# A minibinder against a Nocardiopsis WXG100 protein

The target is a WXG100 family type VII secretion target from Nocardiopsis.

Target sequence: MEVSGNSGNIFDIADTERSYKGQIDTVLNQVEAAVVKSLGEWHGAGSDDFATLYDEFKVHKEGVSDAFDDLIRTTETAAENWALTSASVRNRFNV

Starting binder sequence: MDFDITRRLLQIAKESKEKSGNEKDADSLEEIIDLFRELEEASDAERSIILNKIILAHIEFNQ

Here is the predicted structure of the unmutated complex.
């Protein structure tokens, strides 16, 4: 794994995090579809435990997506701060 | 990231397929469950690869 502190690399990390978020959103939607498909063959009196777990999964899915949005925002803020710091250093030496 | 709820739902789906005699679908769901276990333990470098494996396994499941 190669990570550096210059702003271009940090923006590349944020782009990777966006791609990962897209993959995880896709995967969790596919899980939901697979579960619904399989449940349609098995409905019965015991489905109350499933309904509770399914509701928990939907909250989990939204929470994962939100956590990645927060991660991406944090990474982009770090890249912007690095770019601003680098520009400030250059300005001090241009006098 | 914790995928315990996700794996528990997939386990229920797998058991439904076992009860209906659909062994192929049950095996496919077990593979997906195992891949989520790997994803929980994955390094940053491995996450995208494992996620792609899960996506492909799900596409095959829908065949």

All structures and outcomes described here are computed predictions, unverified by experiment.

## The first and third helices

The first candidate makes I5M and N52A in the starting binder, which is the reference until bettered. Binder I5 rests against target L53, E56 and F57, while N52 hydrogen-bonds to target Q23. Should both mutations be made, recognition is predicted to deteriorate sharply. No reliable bound arrangement emerges, so either the reshaped side chain or the missing hydrogen bond could be responsible.

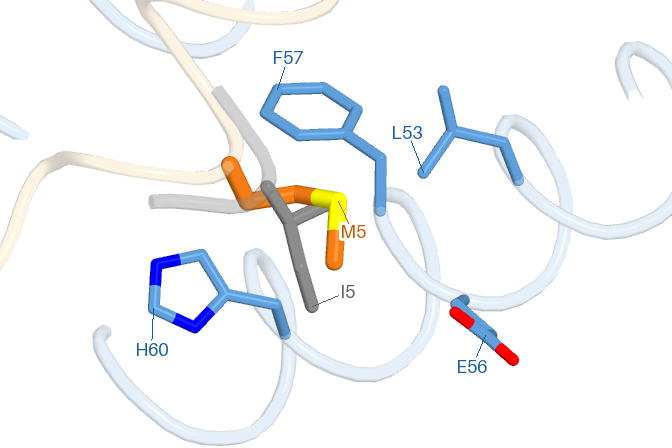
Binder I5M beside target L53, E56, F57 and H60, with the old side chain gray, the new one orange and target residues blue. Only one of the repeated predictions is pictured each time, with dashes for its possible hydrogen bonds; the description keeps to bonds found in a majority of the models.

Next come F3L, I5V, L9M and I55L. Besides the I5 contacts, these involve F3 on target I24, L9 among target V35, F50, L53, Y54 and F57, and I55 along target Q23, T26 and V27. The mutations compromise predicted affinity. M9 keeps its partners, but L3 only grazes target H60, V5 loses L53, and L55 retains just V27. Thinner packing plausibly explains the decline.

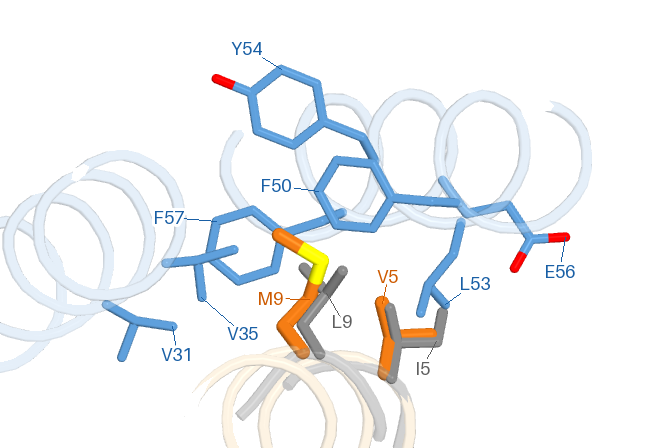
L9M and I5V with target V35, F50, L53, Y54, E56 and F57.

M1F, A13K, L51Q and I54E alter residues that touch, respectively, target F68, V35, the Q23/I24/V27 patch and V27. I'd call this set a heavy loser for predicted binding. The binder cannot be placed with confidence, perhaps because polar and charged groups now face largely nonpolar surfaces.

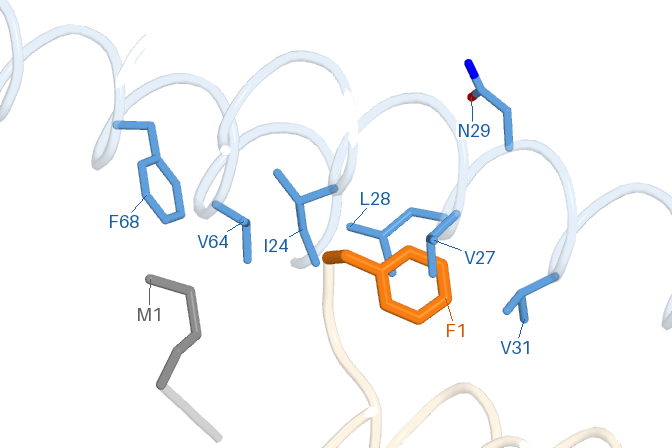
M1F, laid onto the reference pose, near target I24, L28, V64 and F68.

L9I changes the leucine in the target's hydrophobic cluster around F50 and F57, and S48H replaces a serine that hydrogen-bonds to target Q23. With both made, recognition is expected to continue essentially unaltered, and the reference stays. I9 keeps the leucine's partners, while H48 preserves the bonds to Q23 and adds packing against target S19 and Y20. Both sites seem to tolerate a replacement that does the same job.

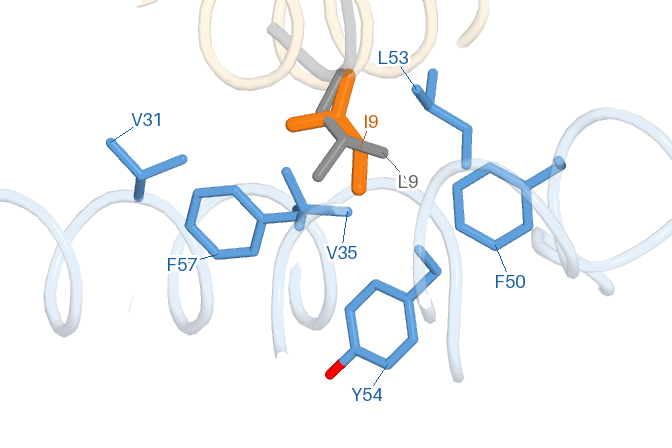
L9I among target V31, V35, F50, L53, Y54 and F57.

## The chain ends and the hydrophobic face

D2E, F3V, I5L and F61I affect both ends of the binder. D2 makes a backbone hydrogen bond with target H60, F3 and I5 meet target I24 and the F57 region, and F61 lies on target A34 and K37. The mutations severely compromise modelled affinity. No dependable complex results, which suggests that keeping charge and hydrophobicity is insufficient when shapes change.

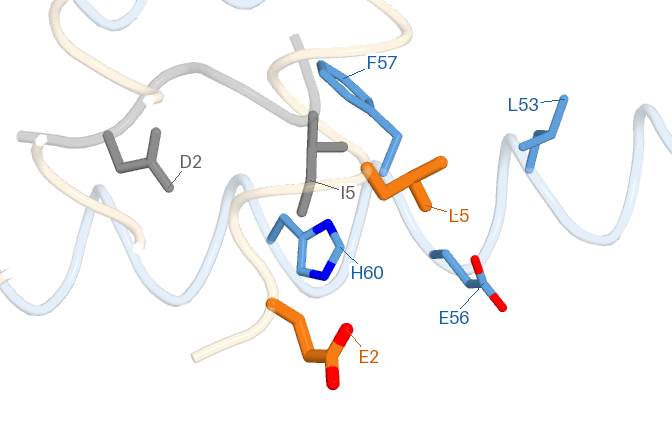
I5L and D2E with target L53, E56, F57 and H60.

D2L again changes the partner of target H60, while H58Y enlarges a residue lying against target Q30. I'd expect this pair to be a serious loser for binding. Its placement is uncertain. Leucine might disturb the loop's backbone geometry, or tyrosine might crowd Q30.

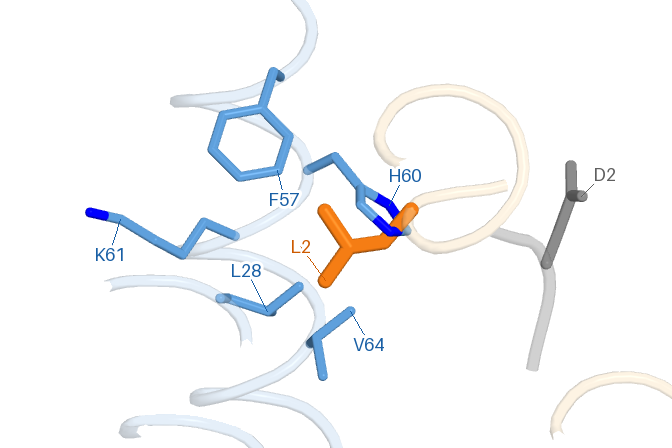
D2L, laid onto the reference pose, near target F57, H60, K61 and V64.

T6Y, L9E, L10Y and I12Y all fall on the first helix. T6 touches target V31 and F57, L9 occupies the hydrophobic cluster, L10 meets target V31, and I12 meets target W42 and F50. Should these be made, predicted recognition deteriorates drastically. No convincing binding mode remains. Burying glutamate is generally costly, though the bulky tyrosines could also obstruct the fit.

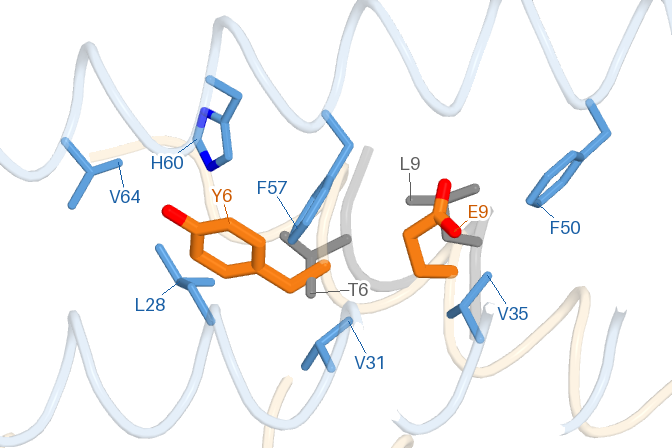
L9E and T6Y, laid onto the reference pose, with target V31, V35, F50 and F57.

Another candidate combines I5V, L10I, A13S and R47Y, at residues touching the target's F57 region, V31, V35 and Y20, respectively. These mutations greatly reduce computed affinity. Without a trustworthy structure the cause stays open, although small packing defects along the first helix may add up.

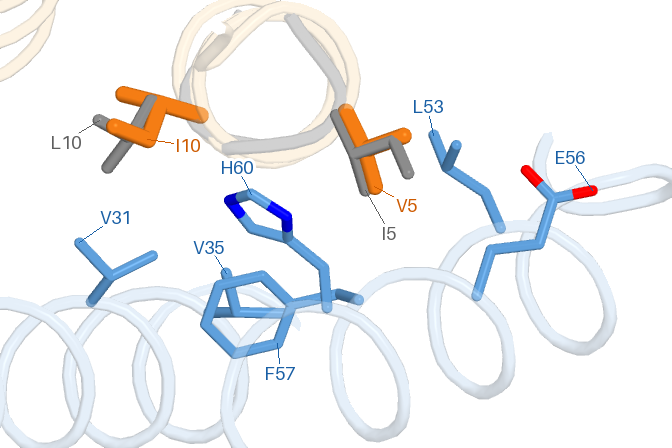
I5V and L10I with target V31, V35, L53, E56 and F57.

I5F comes with L39V, L51M and I55V. Binder I5 lies against target L53, E56 and F57, binder L39 only brushes target I24, and L51 and I55 cover the target helix from Q23 to V27. I'd call the combination a major loser for modelled binding. It finds no well-defined position despite remaining hydrophobic, again pointing to the importance of shape.

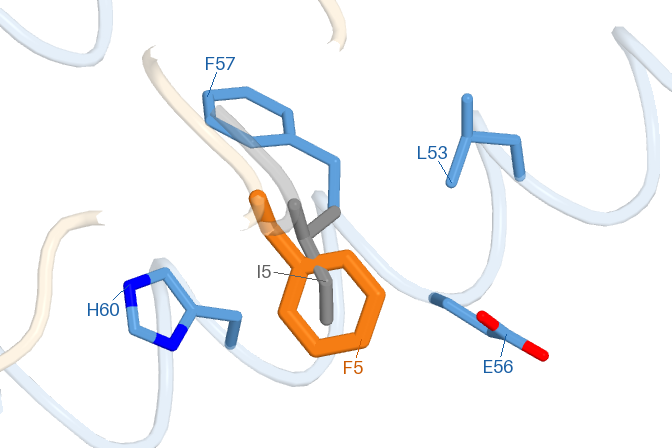
I5F beside target L53, E56, F57 and H60.

## Around target S38 and Y20

Of the sites changed by R7I, S16N, N22D and N52D, R7 and N22 make no lasting target contact. S16 hydrogen-bonds to the backbone of target S38 and touches W42, and N52 bonds to target Q23. Should these mutations be made, predicted recognition stays much the same, so they are not kept. N16 and D52 preserve the hydrogen bonds, which may explain the tolerance. N16 also reaches target L39, while binder I12 loses W42.

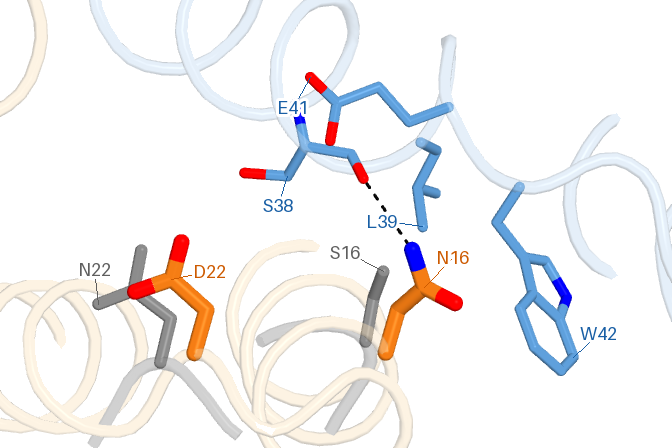
S16N and N22D with target S38, L39, E41 and W42.

L29S and A45V change residues that skim target S38 and M1. They are joined by L51S, on the target's Q23/I24/V27 patch, and F61Y, on target A34 and K37. Together they badly compromise predicted affinity. The bound geometry is unresolved, but serine's inability to fill the space of L51 is one plausible cause.

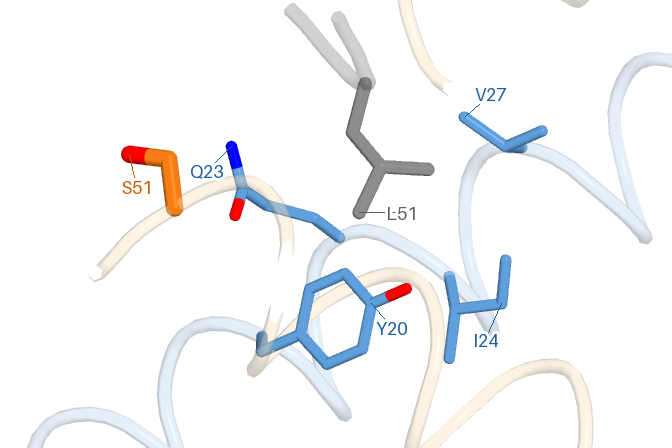
L51S, laid onto the reference pose, with target Y20, Q23, I24 and V27.

A13S and F61Q change the alanine facing target V35 and the ring lying on target A34 and K37. I'd predict this pair to be a loser for binding by a wide margin. No credible complex appears. Both mutations make a nonpolar contact polar, and either could account for the loss.

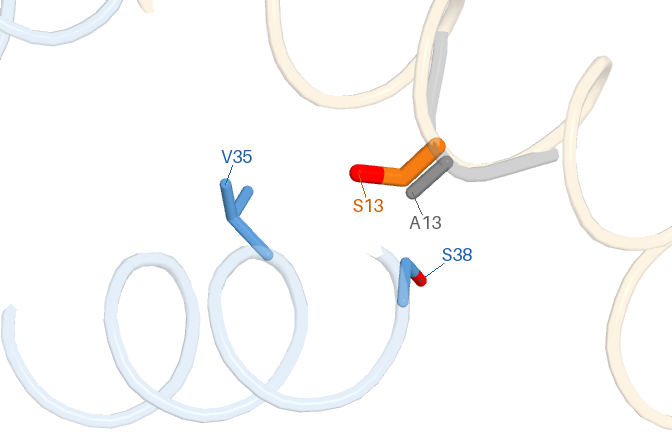
A13S beside target V35 and S38.

L10V shortens a side chain touching target V31, and D44N neutralizes one in marginal contact with target M1. If both are made, recognition is expected to deteriorate. V10 still meets V31, and N44 makes a backbone hydrogen bond with target Y20, so the contacts do not explain the decline. Valine's weaker preference for helices may contribute.

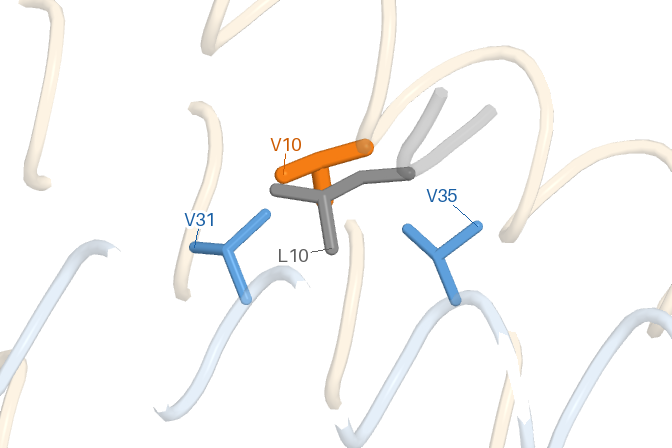
L10V beside target V31 and V35.

D44E lengthens that same aspartate, while R47W replaces an arginine lying against target Y20. The pair leaves predicted affinity about level, and the starting binder remains the reference. W47 spans target Y20 and F68. E44 gains packing and a backbone hydrogen bond with Y20 but approaches the like-charged target E17. That repulsion, with lost packing on target W42 and a lost salt bridge to target E41, may cancel the gains.

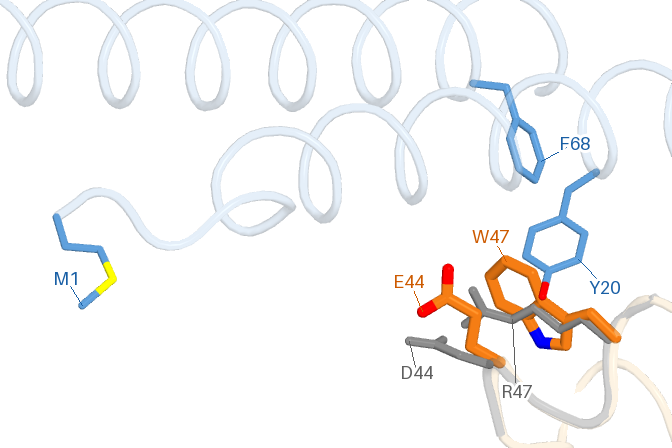
D44E and R47W with target M1, Y20 and F68.

## Along the target helices

K17E reverses the charge of a binder lysine that touches target S38 and forms the salt bridge with E41. Alongside it, I55R replaces the isoleucine on target Q23, T26 and V27. I'd call this pair a winner for predicted binding, and it becomes the reference. Binder E17 hydrogen-bonds to S38, while R55 lies along T26 and target Q30, making a backbone hydrogen bond with the latter. Long polar side chains may suit these polar partners, though neither mutation can be credited alone. Binder N52 loses its bond to Q23, suggesting that this bond is dispensable.

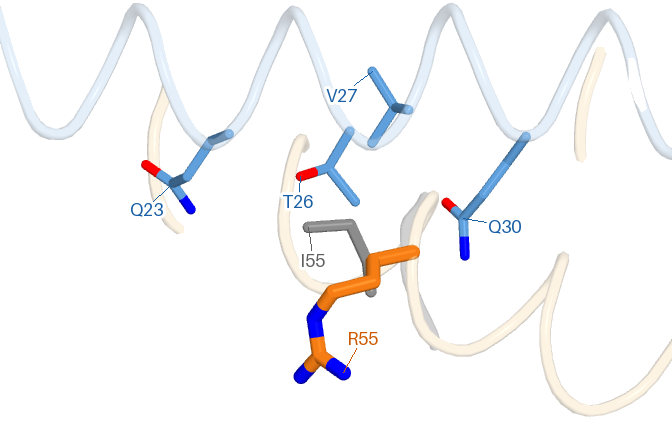
I55R with target Q23, T26, V27 and Q30.

On this background, L10K and L51F replace the leucines touching target V31 and the Q23/I24/V27 patch. The mutations steeply lower modelled affinity. The binder has no assured placement, possibly because lysine brings charge against V31 or because phenylalanine is too broad for its site.

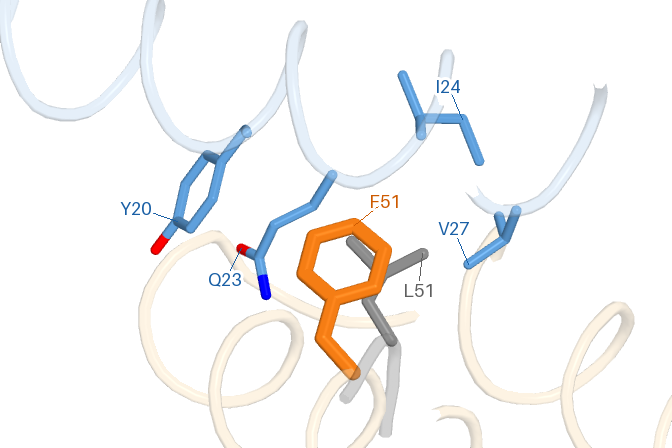
L51F, laid onto the reference pose, with target Y20, Q23, I24 and V27.

L9F, I12V, A13G and D44R come next. In the reference, L9 touches target F50, L53, Y54 and F57, I12 meets target L39 and F50, A13 meets target V35, and D44 makes a backbone hydrogen bond with target Y20. Should these mutations be made, recognition is predicted to improve, and all are carried forward. F9 keeps the leucine's partners and also reaches target V31 and V35. V12 holds its contacts, G13 only grazes the target, and R44 has no steady partner. Elsewhere, binder R8 gains a salt bridge with target E56, and R55 loses its packing. The ring may fill the cluster better while its smaller neighbours make room, but their contributions cannot be separated.

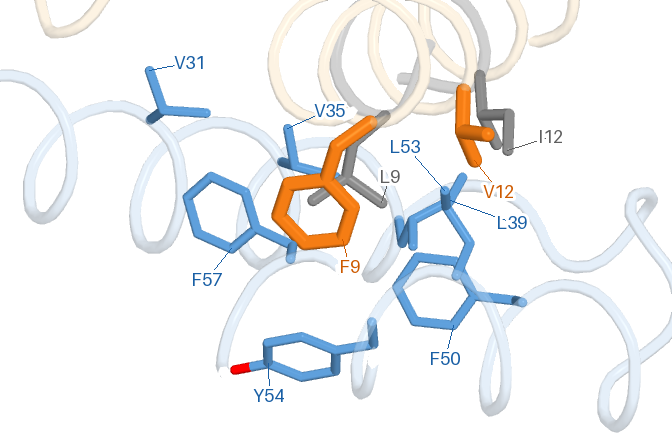
L9F and I12V among target V31, V35, L39, F50, L53, Y54 and F57.

R47W returns, now with I59A. R47 still rests on target Y20, and I59 has no persistent contact. The pair roughly spares predicted affinity and is not adopted. W47 again adds target F68, but binder F9 loses target V31, and S16 and K19 lose target W42, so the changes may balance out.

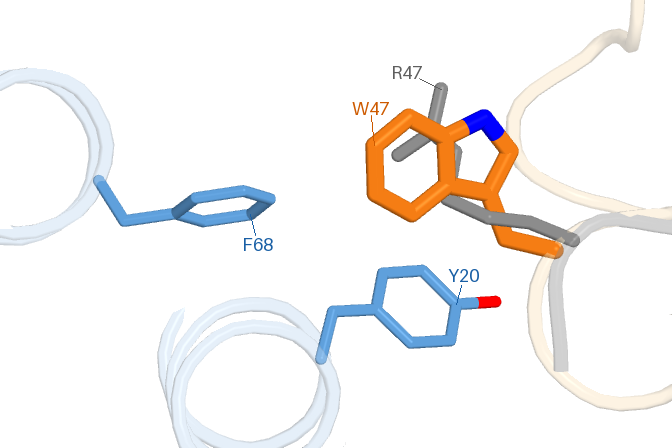
R47W with target Y20 and F68.

## The interface as a whole

The best design carries L9F, I12V, A13G, K17E, D44R and I55R, and is predicted to bind far better than the starting binder.

Final sequence: MDFDITRRFLQVGKESEEKSGNEKDADSLEEIIDLFRELEEASRAERSIILNKIRLAHIEFNQ

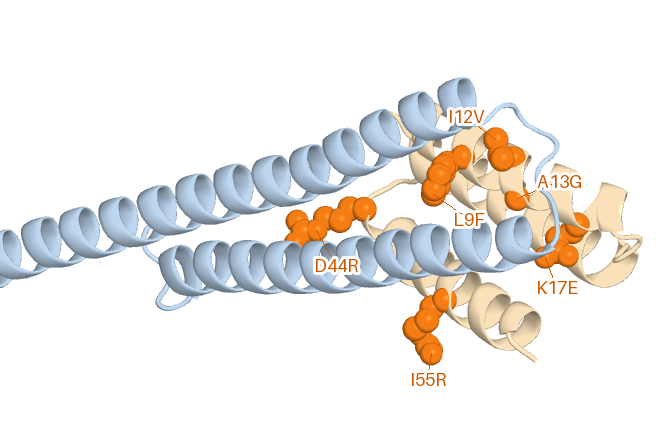
The final complex, with the target pale blue, the binder pale orange and side chains that differ from the start as orange spheres.

The predictions favor a closely fitted hydrophobic face on the binder's first helix. Position 9 calls for a sizeable nonpolar side chain against target F50, L53, Y54 and F57, with phenylalanine in the best design. Around it, the favored residues are isoleucine at 5, leucine at 10, valine or isoleucine at 12, and glycine or alanine at 13. Binder F36, L51 and I54 provide another nonpolar patch around target V27, while M1 covers target V64 and F68, and F61 covers target A34.

Polar partners are favored around these patches. Binder D2 and T6 bond to target H60, R8 pairs with target E56, S16 and E17 bond to target S38, and S48 bonds to target Q23. Binder H58 bonds to the backbone of target V31. Positions 16 and 48 accept substitutes that preserve their hydrogen bonds, and tryptophan at 47 brings no evident gain.

The predictions argue against adding charged or polar groups to the hydrophobic face, and against assuming that similar side chains are interchangeable. Every candidate that changes binder D2, F3, I5, L10, L51 or F61 fares worse, although each carries several mutations, so no single position can be assigned the blame.